The target is a Legionella protein with a bacterial immunoglobulin-like domain, and the sequence may cover just one domain.

Target: MKKRIPGIFGFGLILLSALGNAGTQPKFSIINTVRPPALIAPGDIVGAQYLVTNNTLITRELTLVPLTGVQQITAGPNACQNPFVLAHGQSCFLNLVFNSNFANGVHNGPEICKTVAGGGNVPSQFLCSQPSRTDLLNITVQ

Starting antibody Fv, numbered sequentially along each chain: VH: EVQLLESGGGLVQPGGSLRLSCAASGFTFSDYYMNWVRQAPGKGLEWVSSIYRSGGSTYYADSVKGRFTISRDNSKNTLYLQMNSLRAEDTAVYYCAGVHGELGFSVWGQGTTVTVSS VL: DIQMTQSPSSLSASVGDRVTITCRSSQRIGDDLNWYQQKPGKAPKLLIFVASDLFSGVPSRFRGSGSETDFTLTISGLQPEDSATYYCQQSYSLPLTFGGGTKVEIK

Predicted structure:
Amino acid sequence: MKKRIPGIFGFGLILLSALGNAGTQPKFSIINTVRPPALIAPGDIVGAQYLVTNNTLITRELTLVPLTGVQQITAGPNACQNPFVLAHGQSCFLNLVFNSNFANGVHNGPEICKTVAGGGNVPSQFLCSQPSRTDLLNITVQ
Amino acid sequence: EVQLLESGGGLVQPGGSLRLSCAASGFTFSDYYMNWVRQAPGKGLEWVSSIYRSGGSTYYADSVKGRFTISRDNSKNTLYLQMNSLRAEDTAVYYCAGVHGELGFSVWGQGTTVTVSS
Amino acid sequence: DIQMTQSPSSLSASVGDRVTITCRSSQRIGDDLNWYQQKPGKAPKLLIFVASDLFSGVPSRFRGSGSETDFTLTISGLQPEDSATYYCQQSYSLPLTFGGGTKVEIK
Repeated sequence: MKKRIPGIFGFGLILLSALGNAGTQPKFSIINTVRPPALIAPGDIVGAQYLVTNNTLITRELTLVPLTGVQQITAGPNACQNPFVLAHGQSCFLNLVFNSNFANGVHNGPEICKTVAGGGNVPSQFLCSQPSRTDLLNITVQ
Repeated sequence: EVQLLESGGGLVQPGGSLRLSCAASGFTFSDYYMNWVRQAPGKGLEWVSSIYRSGGSTYYADSVKGRFTISRDNSKNTLYLQMNSLRAEDTAVYYCAGVHGELGFSVWGQGTTVTVSS
Repeated sequence: DIQMTQSPSSLSASVGDRVTITCRSSQRIGDDLNWYQQKPGKAPKLLIFVASDLFSGVPSRFRGSGSETDFTLTISGLQPEDSATYYCQQSYSLPLTFGGGTKVEIK
């Protein structure tokens, strides 16, 4: 029996106040602001949200690297589009849905890369960031 | 330590086939985009092919499209290059090279030599 | 395809000299430019990424600069171990392309 899960972003409100660690920042910060459940049942659909910031000195066009079972939602306040453009220091919210009908779990990412020129939302291998280890997507279907 | 080790090079006649392997150790192989880069004798570096971390997306230089196939097995920490319909101009040292994060080709193997000659 | 033109193709310099190598792209590529050092019989080694960022363990005498179409690798205080061929490489678009190389020799 499949359950319909409300597609509401922002399960529980998380206020993100810690930005801009000096010195060793990744090129793109990807900070978890809504954490999905770690364990879900088959057929469940859950949301996640990250704040993405361009720490590089120039404007970048960015995209999400595809992950099986993960879909980006581009609706919502200050939502990252696909692809999306961030100036230096600018941020947007990466809104994600994991659908367990299409994958048995996800244990990596989200990965954000600059785009390949002329490729639209094709990610370049040469300028990519992921969240910290503890903020990686980590969902098991059981 | 961090290491890439290519194998499978050798002498082959034009029109022949060869399969290169690149064994990775000392790092999380599945986190790296992998590439083949070649260097003909006395010449510069030429990019040959790239493969996504999961193996789902592959890209090729025009000179090798339709003849070469890049693949990876993350469970064995191994990158492959299947080379078919080899030509004299494919003669080169073949390097595997890895990309992670914002870095360029930051991890390189020592190369394996392919010689295509009648 | 983006052509990367390095200049000079070779140079000879003394220990302690300041050496400048240029790389010009046929299109604007932002800062999507890497520099590599290659010694004879060895694999290349990354020196500089995103035009100006020094790779871990690379001596501070190496400096990358420039953007868009004109890029420079500078070695301030050339050392004997810097005898090598240097390559630029654009990461802006596919196919990935390298410059033709610059061979640096010690007098």

All structures and binding effects described here are computed predictions rather than measurements.

The first candidate combines heavy E102D, light D32Y and light F49Q. Heavy Glu102 in CDR-H3 rests against target Lys27, light Asp32 in CDR-L1 forms a salt bridge with target Lys114, and light Phe49 in the framework makes no steady contact. Predicted binding is weaker than for the starting design. Tyr32 hydrogen-bonds to target Arg60 and packs on Lys114 and Leu127, while Asp102 leaves Lys27 and Gln49 stays out of contact. Losing the salt bridge may be the cost, though no edit is isolated.

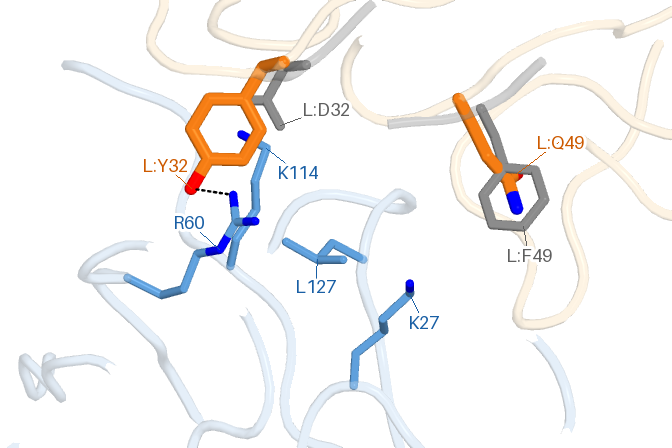
Light D32Y and F49Q with target Lys27, Arg60, Lys114 and Leu127; old side chains are gray, new ones orange and target residues blue. The close-ups each come from a single predicted structure, whose polar contacts are dashed; the discussion ignores those that don't recur across predictions.

Heavy R53G removes a CDR-H2 arginine that forms a salt bridge with target Glu111. The modelled interface deteriorates. Glycine makes no steady contact, and heavy Tyr33 also stops packing on target Glu111 and Cys128. The glutamate probably needs a positive partner.

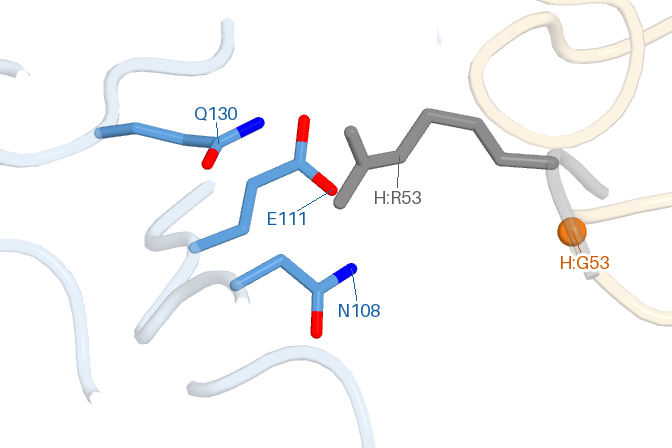
Heavy R53G with target Asn108, Glu111 and Gln130.

Next come heavy Y52G, G101Y and L103I. Tyr52 packs on target Pro123, while Gly101 grazes the target from Gln125 to Cys128 and Leu103 brushes Phe126. Predicted affinity falls sharply. Tyr101 gains contacts with target Glu111, Cys128 and Gln130, and Ile103 stays marginal, but Gly52 loses Pro123 and heavy Tyr33 loses Glu111 and Cys128. The new ring may crowd out Tyr33, and losing the ring at 52 could add to the damage.

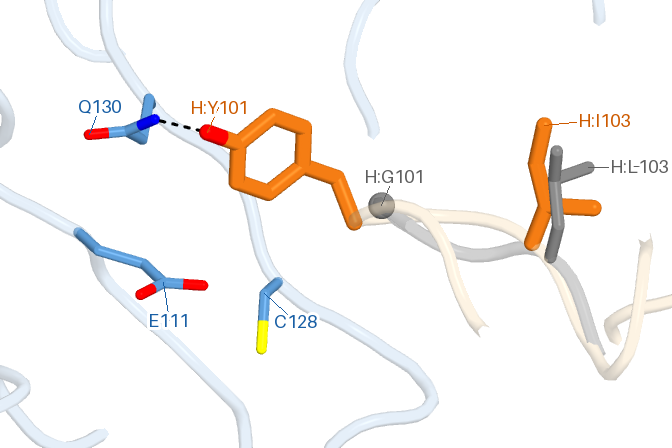
Heavy G101Y and L103I with target Glu111, Cys128 and Gln130.

Another candidate carries heavy E102W with light Q89K and L94V. Heavy Glu102 lies against target Lys27, and in CDR-L3, Gln89 and Leu94 only skim target Phe126 and Val116, respectively. It is a far poorer predicted binder. No reliable pose emerges, so contacts cannot explain the result. A bulky tryptophan or a charge near Phe126 could be responsible.

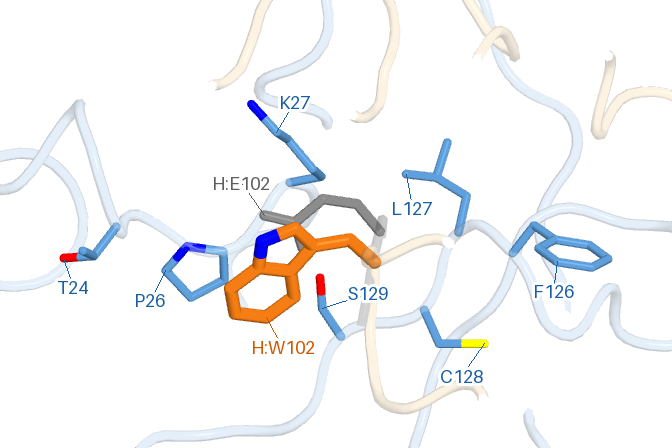
Heavy E102W with target residues including Lys27, Phe126 and Leu127.

Heavy F105M replaces a CDR-H3 ring that packs on target Phe126. Predicted binding is stronger, and this becomes the best design so far. Methionine keeps the same contact, and its flexible hydrophobic chain may fit around the target's ring more easily.

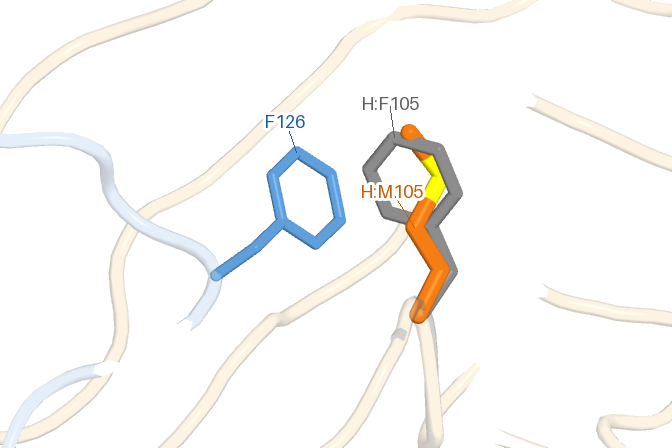
Heavy F105M with target Phe126.

Heavy R53K changes the arginine that, in this background, both packs on target Glu111 and pairs with its charge. The edit is favored by the calculation and joins F105M in the best design so far. Lysine keeps the salt bridge without the packing. Its smaller charged tip may suit the space, although the contacts alone do not explain the gain.

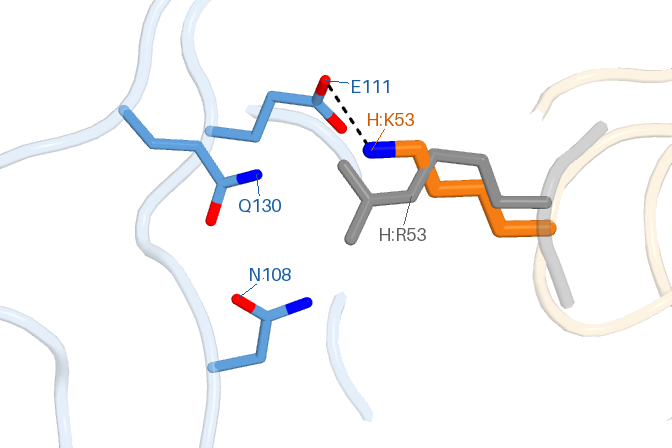
Heavy R53K with target Asn108, Glu111 and Gln130.

Heavy K53Y then puts a neutral aromatic residue in place of the lysine paired with target Glu111. Predicted affinity falls, so lysine stays. Tyrosine hydrogen-bonds to the glutamate and packs against it, but that apparently cannot replace a positive charge, consistent with the glycine result.

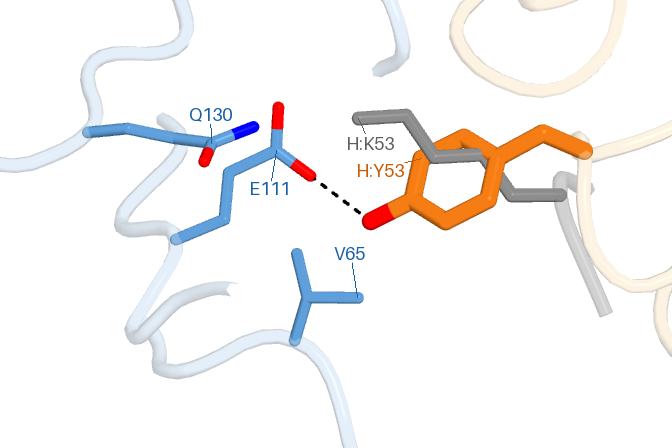
Heavy K53Y with target Val65, Glu111 and Gln130.

Heavy Y33I, heavy Y52H and light Y92V replace three tyrosines together. Heavy Tyr33 in CDR-H1 hydrogen-bonds to target Glu111 and packs on Gln125. Heavy Tyr52 hydrogen-bonds to the backbone of target Pro123 and packs on Pro123 and Gln125. Light Tyr92 rests on target Ala117, with a hydrogen bond between their backbones. The combination is strongly disfavored by the calculation. The complex cannot be placed with confidence. Shrinking so many contacting side chains probably removes too much, but their shares are unknown.

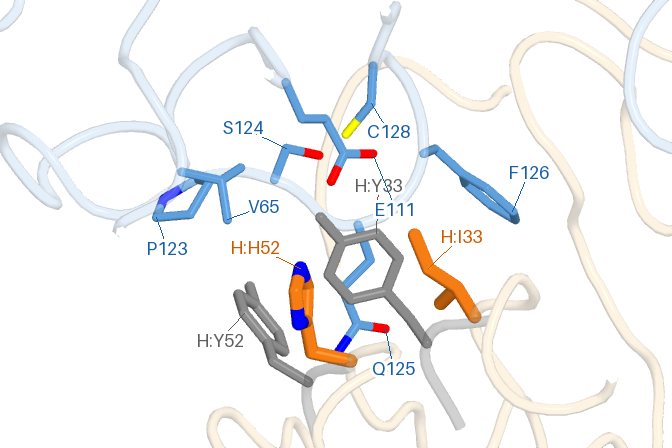
Heavy Y33I and Y52H with target residues including Glu111, Pro123 and Gln125.

Heavy E102D returns, now with light D31Q and L96V. Heavy Glu102 packs on target Lys27, light Asp31 forms a salt bridge with target Arg60, and light Leu96 packs on target Phe126. The modelled interface improves, and all three edits enter the best design so far. Asp102 now makes a salt bridge with Lys27, while Gln31 gives up Arg60 and just brushes target Ile58. Val96 still packs on Phe126, joined by light Gln89. The new charge pair or a better fit around Phe126 could explain the gain. Asp102 made no such bridge in the first candidate, so its effect seems to depend on its surroundings.

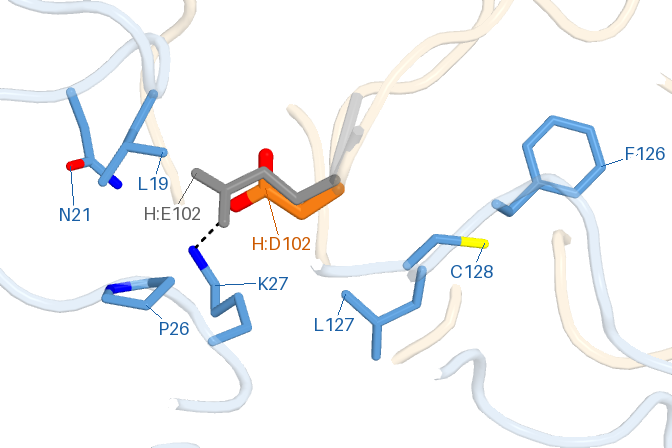
Heavy E102D with target residues including Lys27, Phe126 and Leu127.

The following candidate pairs heavy Y52L with two reversions, heavy D102E and light Q31D. Heavy Tyr52 holds target Pro123, heavy Asp102 pairs with target Lys27, and light Gln31 lightly contacts target Ile58. Predicted binding is weaker. Asp31 regains its salt bridge with target Arg60, but Leu52 makes no steady contact. Glu102 packs on target Lys27 and Leu127 and trades its salt bridge for a hydrogen bond to the Lys27 backbone. Those losses may outweigh the recovered Arg60 contact.

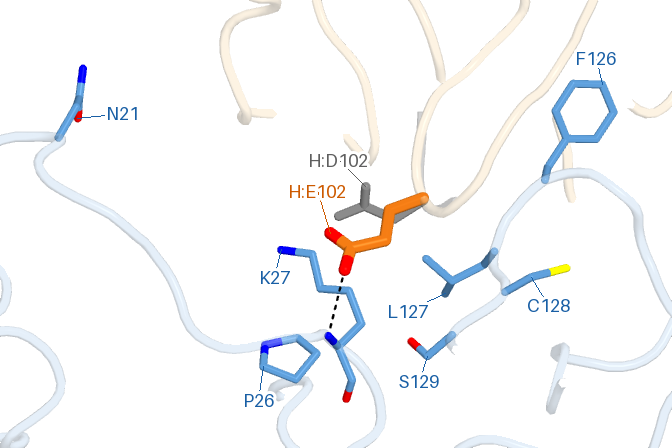
Heavy D102E with target residues including Lys27, Phe126 and Leu127.

Heavy N35P alters a CDR-H1 asparagine that hydrogen-bonds to target Gln125. Predicted affinity falls steeply. Proline hardly reaches Gln125, and heavy Val99 stops packing on it too. Proline cannot supply the hydrogen bond and may also distort the local backbone.

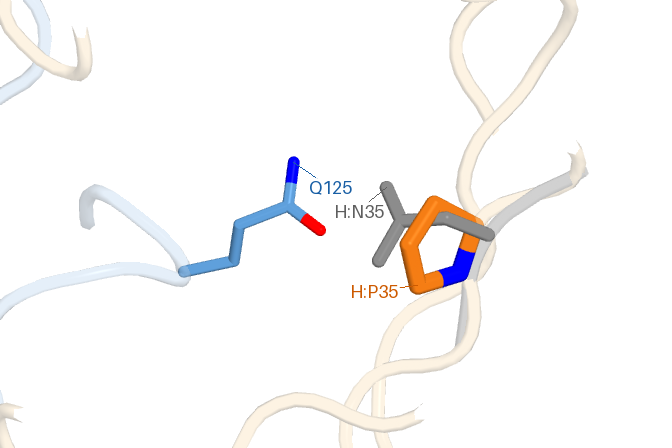
Heavy N35P with target Gln125, with the old binder laid onto the new pose.

Light Y92F removes the hydroxyl from the CDR-L3 tyrosine that packs on target Ala117 and bonds to it through the backbone. Predicted binding is essentially unchanged, and tyrosine is retained. Phenylalanine keeps both contacts, suggesting that the hydroxyl adds little.

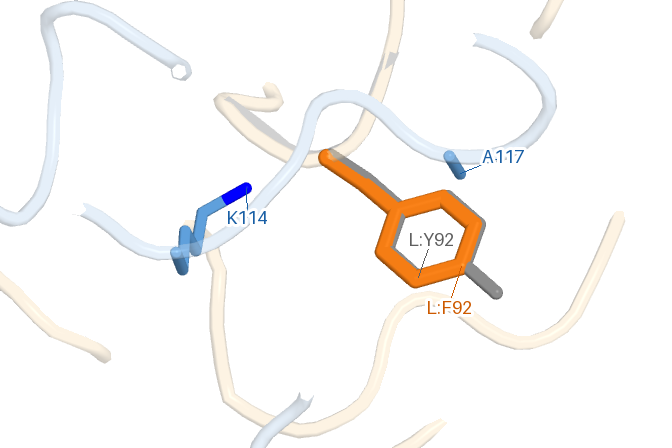
Light Y92F with target Lys114 and Ala117.

Heavy N35Q lengthens the amide side chain that hydrogen-bonds to target Gln125. This is a poorer predicted binder. The hydrogen bond survives and light Val50 gains packing on target Lys27, but heavy Val99 loses Gln125 and light Ser91 loses its backbone hydrogen bond to target Lys114. The extra length probably shifts the fit. Together with the proline result, this suggests that both polarity and size matter here.

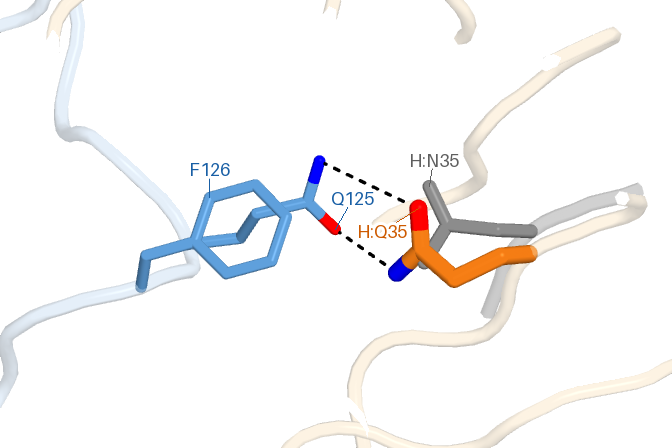
Heavy N35Q with target Gln125 and Phe126.

Heavy L103Q is tried with light S91T and V96P. Heavy Leu103 only grazes target Phe126, whereas light Ser91 and Val96 pack on it, and Ser91 also makes the backbone hydrogen bond to target Lys114. Predicted affinity holds about level, and the edits are not kept. Each new residue reproduces the old contacts, though light Gln89 stops packing on Phe126. Compact side chains seem tolerated at these light positions.

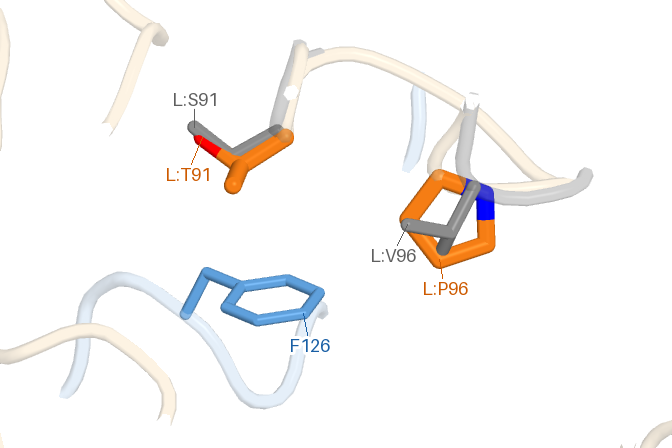
Light S91T and V96P with target Phe126.

Heavy L103Q alone swaps the leucine at the fringe of target Phe126 for a polar residue. The calculation shows no clear preference, so leucine stays. Glutamine makes just as little contact, which probably explains the indifference.

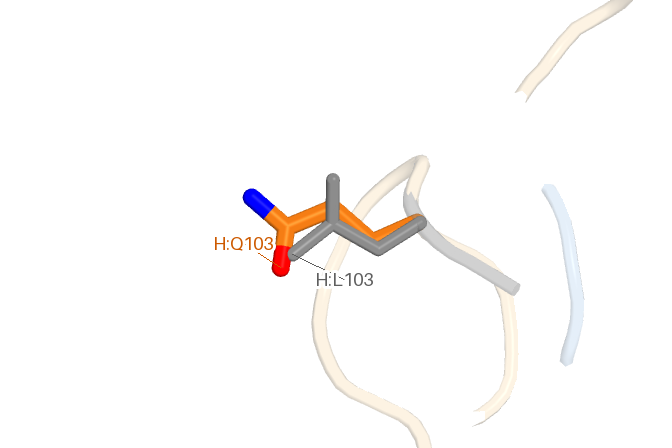
Heavy L103Q, with no target residue close enough to be drawn.

The best design overall carries heavy R53K, E102D and F105M with light D31Q and L96V. It has a confidently modelled interface and far stronger predicted binding than the starting design.

Its sequence: VH: EVQLLESGGGLVQPGGSLRLSCAASGFTFSDYYMNWVRQAPGKGLEWVSSIYKSGGSTYYADSVKGRFTISRDNSKNTLYLQMNSLRAEDTAVYYCAGVHGDLGMSVWGQGTTVTVSS VL: DIQMTQSPSSLSASVGDRVTITCRSSQRIGQDLNWYQQKPGKAPKLLIFVASDLFSGVPSRFRGSGSETDFTLTISGLQPEDSATYYCQQSYSLPVTFGGGTKVEIK

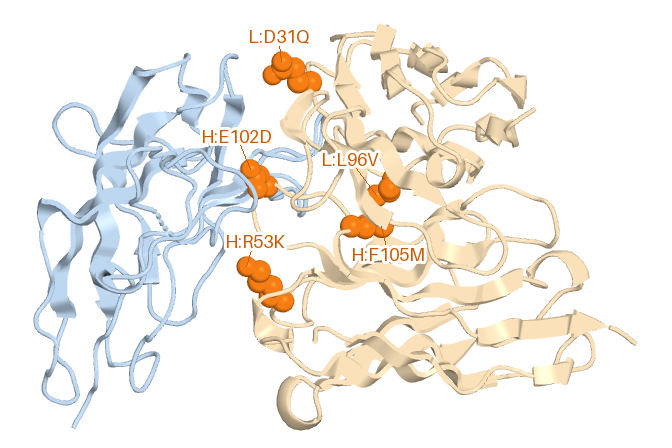
The whole final complex, with the target pale blue, the binder pale orange and side chains that differ from the start as orange spheres.

The predictions favor a close fit around target Phe126 and Gln125. Phe126 is surrounded by heavy Val99 and Met105 and light Gln89, Ser91 and Val96, with methionine preferred to phenylalanine at heavy 105. Gln125 takes hydrogen bonds from short polar side chains, heavy Asn35 and Ser50. Heavy Tyr33 covers target Glu111, Gln125 and Cys128, and heavy Tyr52 holds Pro123. Both are worth keeping, although they were only replaced in combinations.

Around this center, the predictions favor complementary charges. Target Glu111 prefers a positive residue at heavy 53, with lysine the best of those tried. Target Lys27 pairs with heavy Asp102 and light Asp53, while target Arg60 and Lys114 pair with light Asp32, so an acid at light 31 appears dispensable. Backbone hydrogen bonds from heavy Gly101 and light Ser91 and Tyr92 reach target Cys128, Lys114 and Ala117, respectively. Light 92 accepts tyrosine or phenylalanine, and heavy 103 leucine or glutamine.

The clearest things to avoid are a neutral residue at heavy 53 and proline or a longer amide at heavy 35. Bulky aromatics at heavy 101, heavy 102 or light 32 are also suspect, though each appeared only alongside other edits.